# Reshaping a nanobody against a DUF2917 protein

An aspartate juts from a loop beside a patch of β-strands on this target, a DUF2917 domain-containing protein from Rhizobacter sp. A 124-residue nanobody, modelled across both the loop and the strands, was altered step by step, with each variant compared against the best design so far, the incumbent. All structures and outcomes here were computed, not measured.

Target sequence: MRLTSAPQTAHLQRNQTFNLRARKGQRVEVRTGQVWITQDGDPRDVILDANQCFTLDRSGHALVSALEDASFVLRDAAEVAKAAAVARRTLGGALAPSCAY

Starting nanobody: QVQLQESGGGLVQAGGSLRLSCAASGRGFSDYLMGWFRQAPGKEREFVATVLSSGSRTVYADFVKGRFTLSRDNAKNMVYLQMNSLKPEDTAVYYCGAIEDYGNVNYDEDYDYWGQGTQVTVSS

A model of the two together, with the target as the first chain:
Amino acid sequence: MRLTSAPQTAHLQRNQTFNLRARKGQRVEVRTGQVWITQDGDPRDVILDANQCFTLDRSGHALVSALEDASFVLRDAAEVAKAAAVARRTLGGALAPSCAY
Amino acid sequence: QVQLQESGGGLVQAGGSLRLSCAASGRGFSDYLMGWFRQAPGKEREFVATVLSSGSRTVYADFVKGRFTLSRDNAKNMVYLQMNSLKPEDTAVYYCGAIEDYGNVNYDEDYDYWGQGTQVTVSS
């Protein structure tokens, strides 16, 4: 595991699926298209459109399936916390990041 | 690391069924995403199916169209591909593969470990 890796944008053609080893607190942020997320041990099906995000709340594997050509970024928990702190400072604490689930 | 061994291939008539097995040895089988690819002569290796490490979700290539069922038994370190309604175009070497961390499940180059393959031949 690389603790200092920059976020990478993953690109998926329609019907392709990306596997990730999920860590609790990571966030999937959809840039374009629509994705379907399934976590190990989670009966929920999470559907995200562009500009939506979902914070993973399980460890294990997760699948991100493109329902149309899509792209997303995976953020680790530290990056999510840093972004939230910056947003609070810049916007006077009025904005908290929100995710679809 | 994991080592993978396929079995169950053979000759079958069109319309028939085969069950492929992939035995895994090594540590941490339940931590891998497992999948099957196939390669016909003169063609690139193509995605068939993949199953989430818990076994709770599978992803199939479009050409499968409900004919194949992928499952895993984490207690026995086994993956199974049940192939029904086989067609001559299913003739190929079938490979079992594993992803440890990250990867597009549809791309063979994103799989970390592979078996040696098992031949499936479907006669008309």
């Amino acid at each position: 595991m690389r603790l200092t890796s920059a976020p990478q944008t993953a690109h998926l053609q329609r019907n392709q699926t990306f596997n990730l080893r999920a860590r609790k607190g990571q966030r999937v942020e959809v840039r374009t298209g629509q994705v379907w997320i399934t976590q190990d041990g989670d009966p929920r099906d999470v559907i995200l459109d562009a500009n939506q995000c979902f914070t993973l709340d399980r460890s294990g594997h997760a699948l991100v399936s493109a329902l149309e050509d899509a792209s997303f970024v995976l953020r680790d928990a530290a990056e999510v916390a840093k972004a939230a702190a910056v947003a609070r400072r810049t916007l006077g604490g009025a904005l908290a990041p929100s995710c679809a689930y | 690391q994991v080592q993978l061994q396929e079995s169950g291939g053979g000759l079958v008539q069109a319309g028939g069924s085969l069950r492929l097995s992939c035995a895994a040895s090594g540590r941490g089988f339940s931590d891998y995403l497992m999948g099957w690819f196939r390669q016909a002569p003169g063609k690139e290796r193509e995605f068939v199916a993949t199953v989430l490490s818990s076994g709770s979700r599978t992803v199939y290539a479009d050409f499968v169209k409900g004919r194949f069922t992928l499952s895993r038994d984490n207690a026995k370190n086994m993956v199974y591909l049940q192939m029904n309604s086989l067609k001559p175009e299913d003739t190929a070497v079938y490979y079992c593969g594993a992803i440890e961390d990250y990867g597009n499940v549809n791309y063979d180059e994103d799989y970390d470990y592979w078996g040696q393959g098992t031949q499936v031949t479907v006669s008309s």

Numbering runs sequentially along each chain, without an antibody scheme. At the start, the binder's CDR2 met that aspartate, Asp40, and lay over target Trp36, Thr38, His61 and Leu63. CDR3 ran along the target strand from Gln16 to Arg21, pairing backbone to backbone, while CDR1 touched target Asn19 and His61.

## Step 1: L52M/S56T

Against the target, the L52M/S56T form was predicted to outperform the starting design. Binder Leu52 had rested on target Asp40, His61 and Leu63; the more flexible methionine traded His61 for Thr38 and Ala62. Binder Ser56 had only grazed Asp40, whereas threonine hydrogen-bonded to it and to the backbone of target Gly41. Either substitution could explain the gain, and both were carried forward.

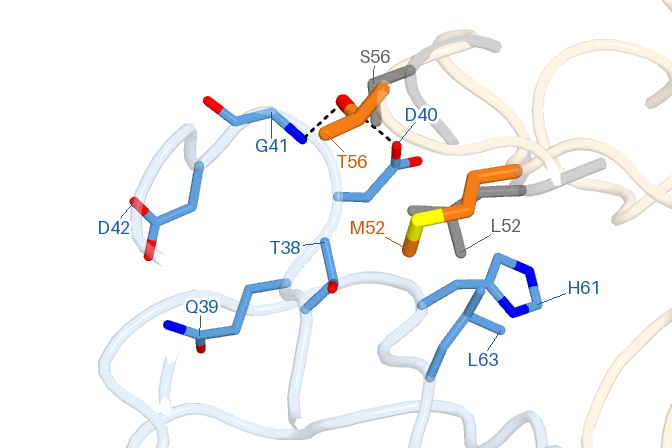
L52M/S56T beside target Thr38, Asp40, Gly41, His61 and Leu63, with old side chains gray, new ones orange and target residues blue. Here and below, any dashes link polar atoms that lie close in one sampled model; the text follows the consensus of the predictions, so the two can differ.

## Step 2: Y102R/N104M

As a variant of the incumbent, Y102R/N104M was a far weaker predicted binder. In CDR3, Tyr102 had lain against target Leu3, Phe18 and Leu20, and Asn104 had hydrogen-bonded to target Gln16. The variant could not be placed reliably. A charge on that greasy patch may have been costly, as may the removal of the amide.

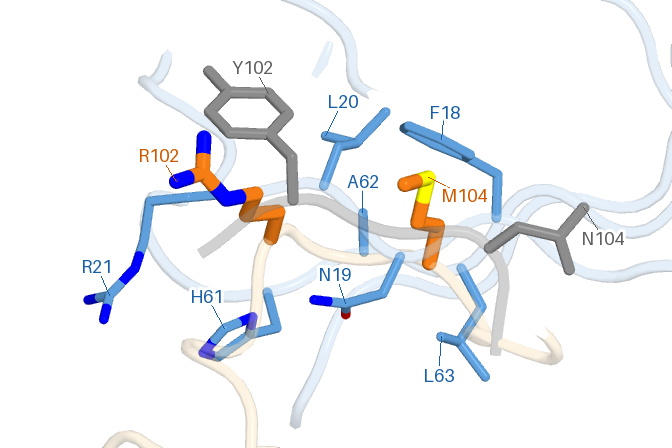
Y102R/N104M laid onto the earlier pose, near target Phe18, Asn19, Leu20 and Arg21.

## Step 3: M52F/E100Y

Following M52F/E100Y, the nanobody was expected to bind much less tightly. It adopted a different pose, in which Phe52 found no lasting contact to replace methionine's fit around target Thr38 and Leu63. Binder Tyr100 leaned on target Asn19 and His61, where Glu100 had made a backbone hydrogen bond to Arg21. Perhaps one of the rigid rings did not fit the original arrangement.

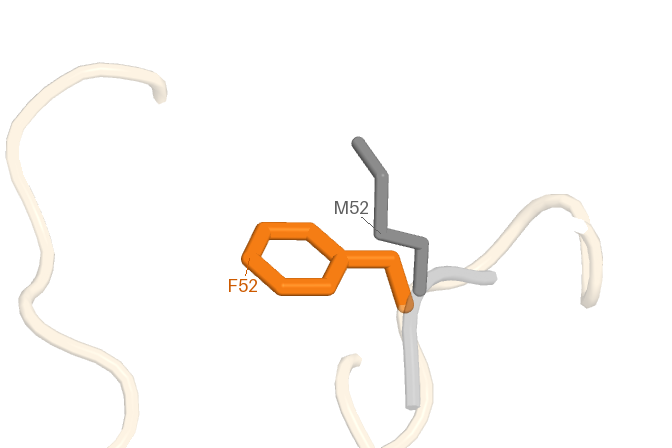
M52F, with the old binder laid onto the new pose and no target residue close enough to draw.

## Step 4: S53P/N106Q

Computationally, the binder carrying S53P/N106Q compared favorably with the incumbent. Proline gave up Ser53's hydrogen bond to target Asp40 but nestled against Asp40 and His61, possibly stiffening CDR2. In CDR3, Gln106 kept asparagine's contacts with target Gln16 and the Thr17 backbone, and its extra length reached the backbone of Asn15. Binder Asn104 lost its hydrogen bond to Gln16, but the pair was kept.

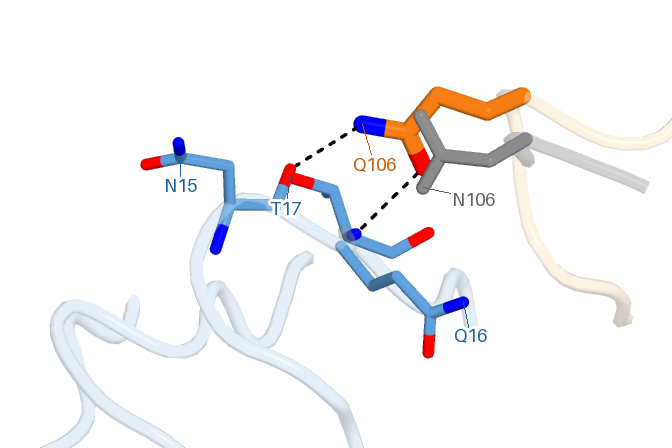
N106Q beside target Asn15, Gln16 and Thr17.

## Step 5: L33K/N104D

The L33K/N104D form performed far worse than the incumbent in the prediction. Leu33 in CDR1 had sat against target Asn19 and His61, while Asn104 in CDR3 only brushed Leu12 and Gln16 through Phe18. No dependable pose emerged. Both substitutions introduced a charge, and either may have lacked a partner to repay the cost of shedding water.

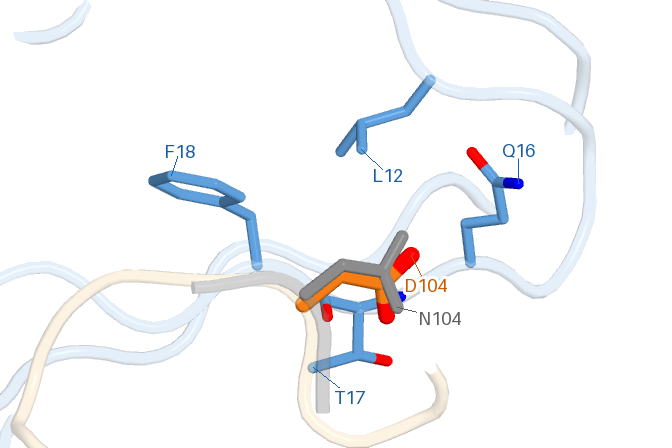
N104D laid onto the earlier pose, near target Leu12, Gln16, Thr17 and Phe18.

## Step 6: V59A/G103S

V59A/G103S was modelled as a much weaker binder than the incumbent. Shortening Val59 in CDR2 removed its light touch on target Thr17 and Leu63. Binder Ser103 preserved glycine's backbone pairing with target Asn19, though Glu100 lost a backbone hydrogen bond to target His61. These modest shifts hardly account for the drop; CDR3 may need a conformation that glycine adopts most easily.

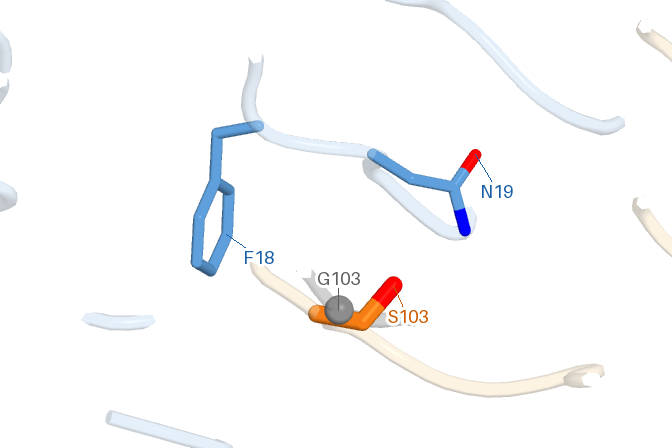
G103S beside target Phe18 and Asn19.

## Step 7: D31E/N104V

With D31E/N104V, the nanobody was expected to bind about as tightly as the incumbent, which stayed. In CDR1, Glu31 exchanged aspartate's salt bridge with target Arg21 for a backbone hydrogen bond, keeping the one to His61. Binder Val104 settled against target Gln16, which asparagine had only skimmed. Either both changes mattered little or they cancelled.

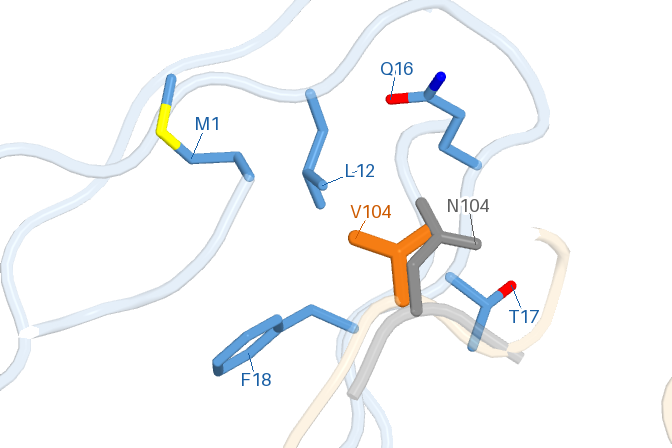
N104V among target Met1, Leu12, Gln16, Thr17 and Phe18.

## Step 8: I99L/Y102A

In the calculation, the binder carrying I99L/Y102A bound more favorably than the incumbent. Within CDR3, Leu99 remained as marginal to target Asn19 and His61 as isoleucine had been, and Ala102 still touched Phe18 without the ring. Binder Asp101 lost its salt bridge to target Arg21, and Glu100 its bond to His61. The contacts do not explain the improvement, though the loop may have sat more comfortably. Both substitutions joined the incumbent.

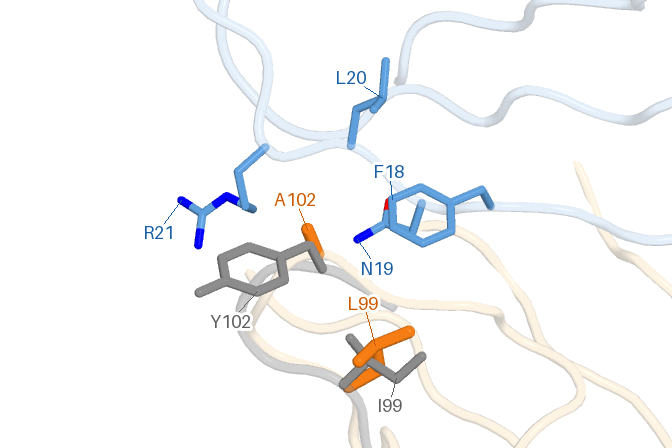
I99L/Y102A near target Phe18, Asn19, Leu20 and Arg21.

## Step 9: P53K/D101E

Predicted performance for P53K/D101E fell below the incumbent's. Binder Lys53 scarcely reached target Asp40, despite their opposite charges, and abandoned proline's contact with His61. Nearby, binder Met52 left target Thr38 and Thr56 lost its hydrogen bond to Asp40. Binder Glu101 retained the backbone bond to target Asn19, so a loosened CDR2 is a plausible cause, although the Asp31 salt bridge to target Arg21 also disappeared.

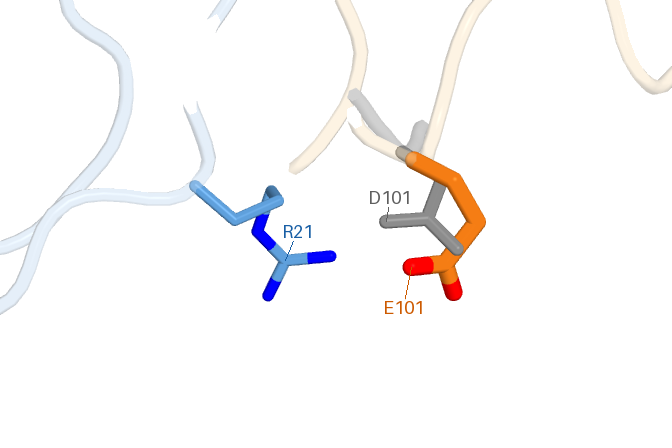
D101E beside target Arg21.

## Step 10: A102L/V105M

A102L/V105M was a weaker computed binder than the incumbent. Binder Leu102 extended alanine's contact from target Phe18 to Leu20. Binder Met105 kept valine's packing and backbone pairing with target Thr17 and reached Leu63 too. The added hydrophobic contact leaves the decline unexplained, though losing valine's β-branch, which favors strand geometry, might have contributed.

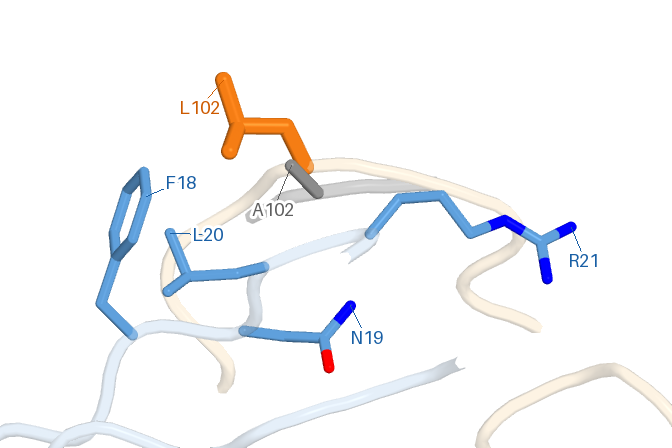
A102L beside target Phe18, Asn19, Leu20 and Arg21.

## Step 11: D31E/Q106N

After D31E/Q106N, predicted binding was about as tight as before, and the incumbent held. Binder Glu31 again lacked the salt bridge to target Arg21, and the shorter Asn106 lost the Asn15 backbone while keeping Gln16 and Thr17. New contacts may have compensated: binder Asp62 hydrogen-bonded to target Asn15, and binder Val59 and Leu99 closed onto Thr17 and Asn19, respectively.

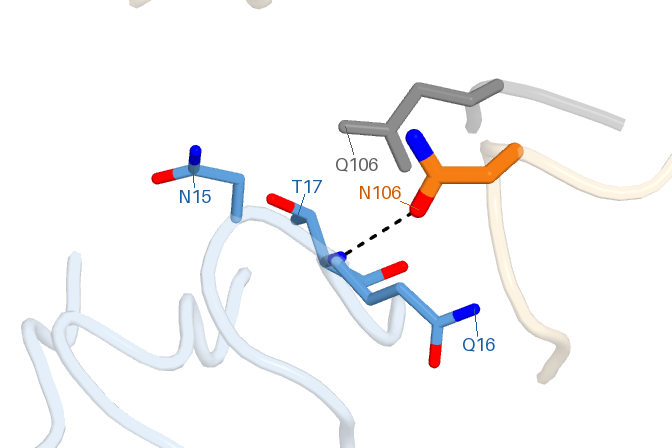
Q106N beside target Asn15, Gln16 and Thr17.

## Step 12: G103E/V105I

Computationally, G103E/V105I compared very unfavorably with the incumbent. Binder Gly103 and Val105 had paired with the backbones of target Asn19 and Thr17, and the variant had no trustworthy pose. Isoleucine is a mild change from valine, so the charged side chain replacing glycine is the likelier, though unproven, cause.

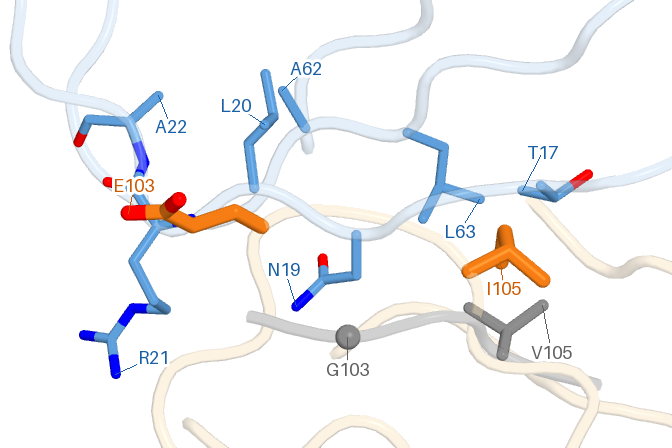
G103E/V105I laid onto the earlier pose, near target Thr17, Asn19, Arg21 and Leu63.

## Step 13: G103R/Q106I

Against the target, the G103R/Q106I form was predicted to do far worse than the incumbent. Binder Arg103 maintained the backbone pairing with target Asn19. Binder Ile106, lacking an amide, lost the hydrogen bonds to the target's Asn15 and Thr17 backbones and only grazed Gln16. That loss, strain from replacing glycine, or both could be responsible.

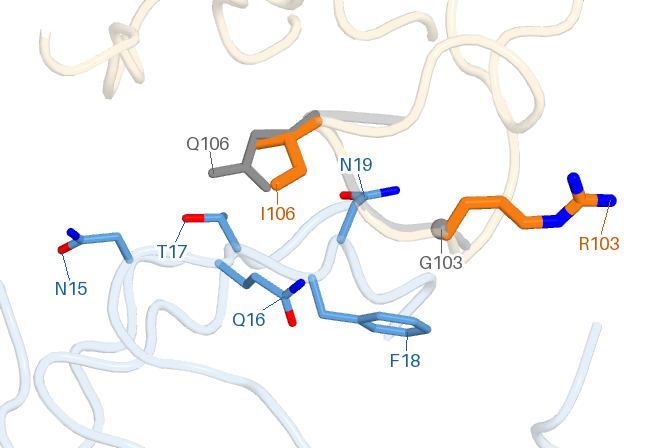
G103R/Q106I along the target strand from Asn15 to Asn19.

## Step 14: P53D/A102T

P53D/A102T was modelled as about equally effective, leaving the incumbent in place. Binder Asp53 kept proline's packing and hydrogen-bonded to target His61, but brought a like charge close to Asp40. Binder Thr102 stayed on target Phe18 and added a hydrogen bond to the Arg21 backbone. The salt bridge with Arg21 passed from binder Asp31 to Glu100. Gains and losses seem to have balanced.

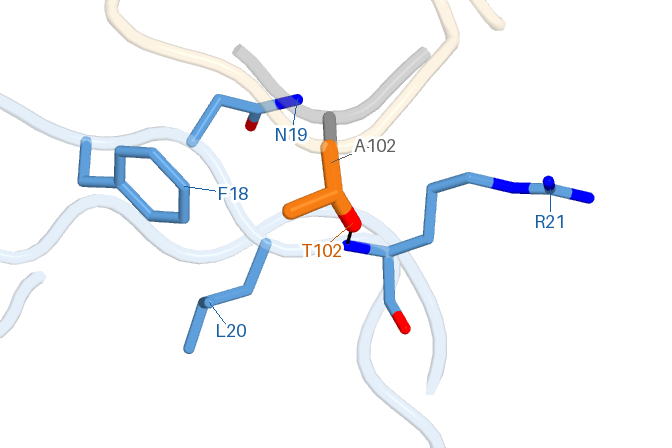
A102T beside target Phe18, Asn19, Leu20 and Arg21.

## Step 15: L33F/D101I

Following L33F/D101I, the nanobody was expected to bind far less tightly. Binder Phe33 added target Leu63 to leucine's contacts with Asn19 and His61, while binder Met52 lost His61, perhaps crowded by the ring. Binder Ile101 kept the backbone bond to target Asn19 but removed a negative charge near Arg21. The contacts only partly explain so large a fall.

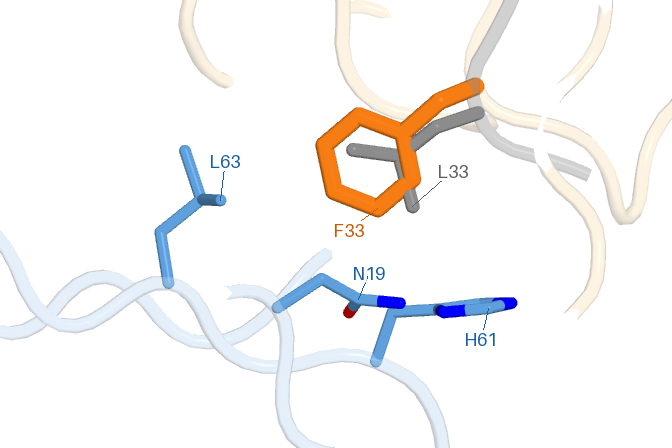
L33F beside target Asn19, His61 and Leu63.

## Step 16: A102Y/V105T

The binder carrying A102Y/V105T bound less favorably than the incumbent in the model. The restored Tyr102 spread from target Phe18 across Leu20, Arg21 and Leu74, and hydrogen-bonded to the Arg21 backbone. Binder Thr105 added a hydrogen bond to the backbone of target Thr17. However, CDR1 lost Asp31's salt bridge to target Arg21 and Leu33's contact with His61, so the extra CDR3 contact may have come at its expense.

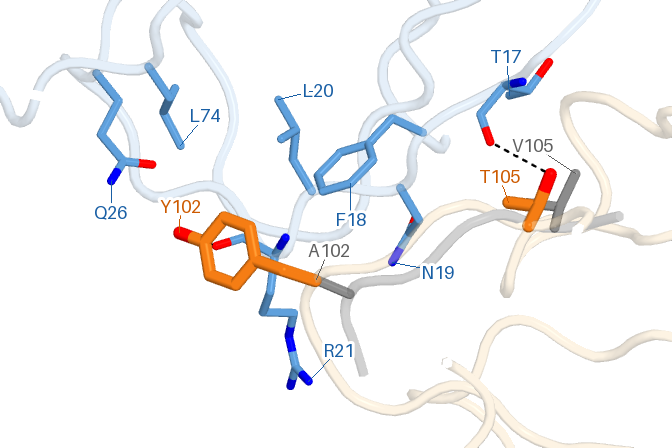
A102Y/V105T near target Thr17, Phe18, Leu20, Arg21 and Leu74.

## The final design

The best design was the incumbent from step 8, carrying L52M/S53P/S56T/I99L/Y102A/N106Q. It was predicted to bind far better than the start, with a confidently modelled interface.

Final nanobody: QVQLQESGGGLVQAGGSLRLSCAASGRGFSDYLMGWFRQAPGKEREFVATVMPSGTRTVYADFVKGRFTLSRDNAKNMVYLQMNSLKPEDTAVYYCGALEDAGNVQYDEDYDYWGQGTQVTVSS

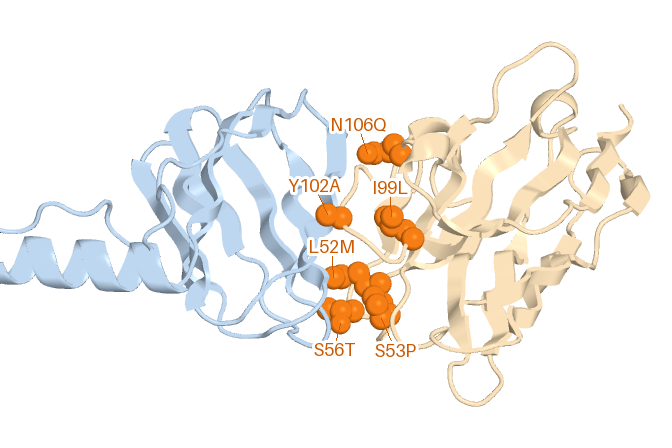
The whole final complex, with the target pale blue, the binder pale orange and side chains that differ from the start as orange spheres.

## What this target wants

Because substitutions came in pairs, preferences at single positions remain inferences. Around the target's Asp40 loop, the predictions favor small hydroxyl side chains at binder positions 54 and 56, a compact residue such as proline at 53, and flexible methionine at 52. Binder Arg57, never varied, covered target Trp36, Thr38 and Leu63, and leucine at 33 suited Asn19 and His61.

Along the target's Asn15 to Arg21 strand, they favor backbone pairing through binder Gly103 and Val105, with an amide at 106 to reach the target backbone. A small residue at 102, alanine or threonine, was enough against target Phe18, and Asp101 is best retained. Positions 31 and 104 tolerated glutamate and valine.

The predictions argue most consistently against replacing Gly103, since every variant that did so fared far worse. They also discourage aromatic rings at 33, 52 or 100, new charges at 33, 102 or 104, and extra bulk at 102 or 105, where more contact did not bring better predicted binding.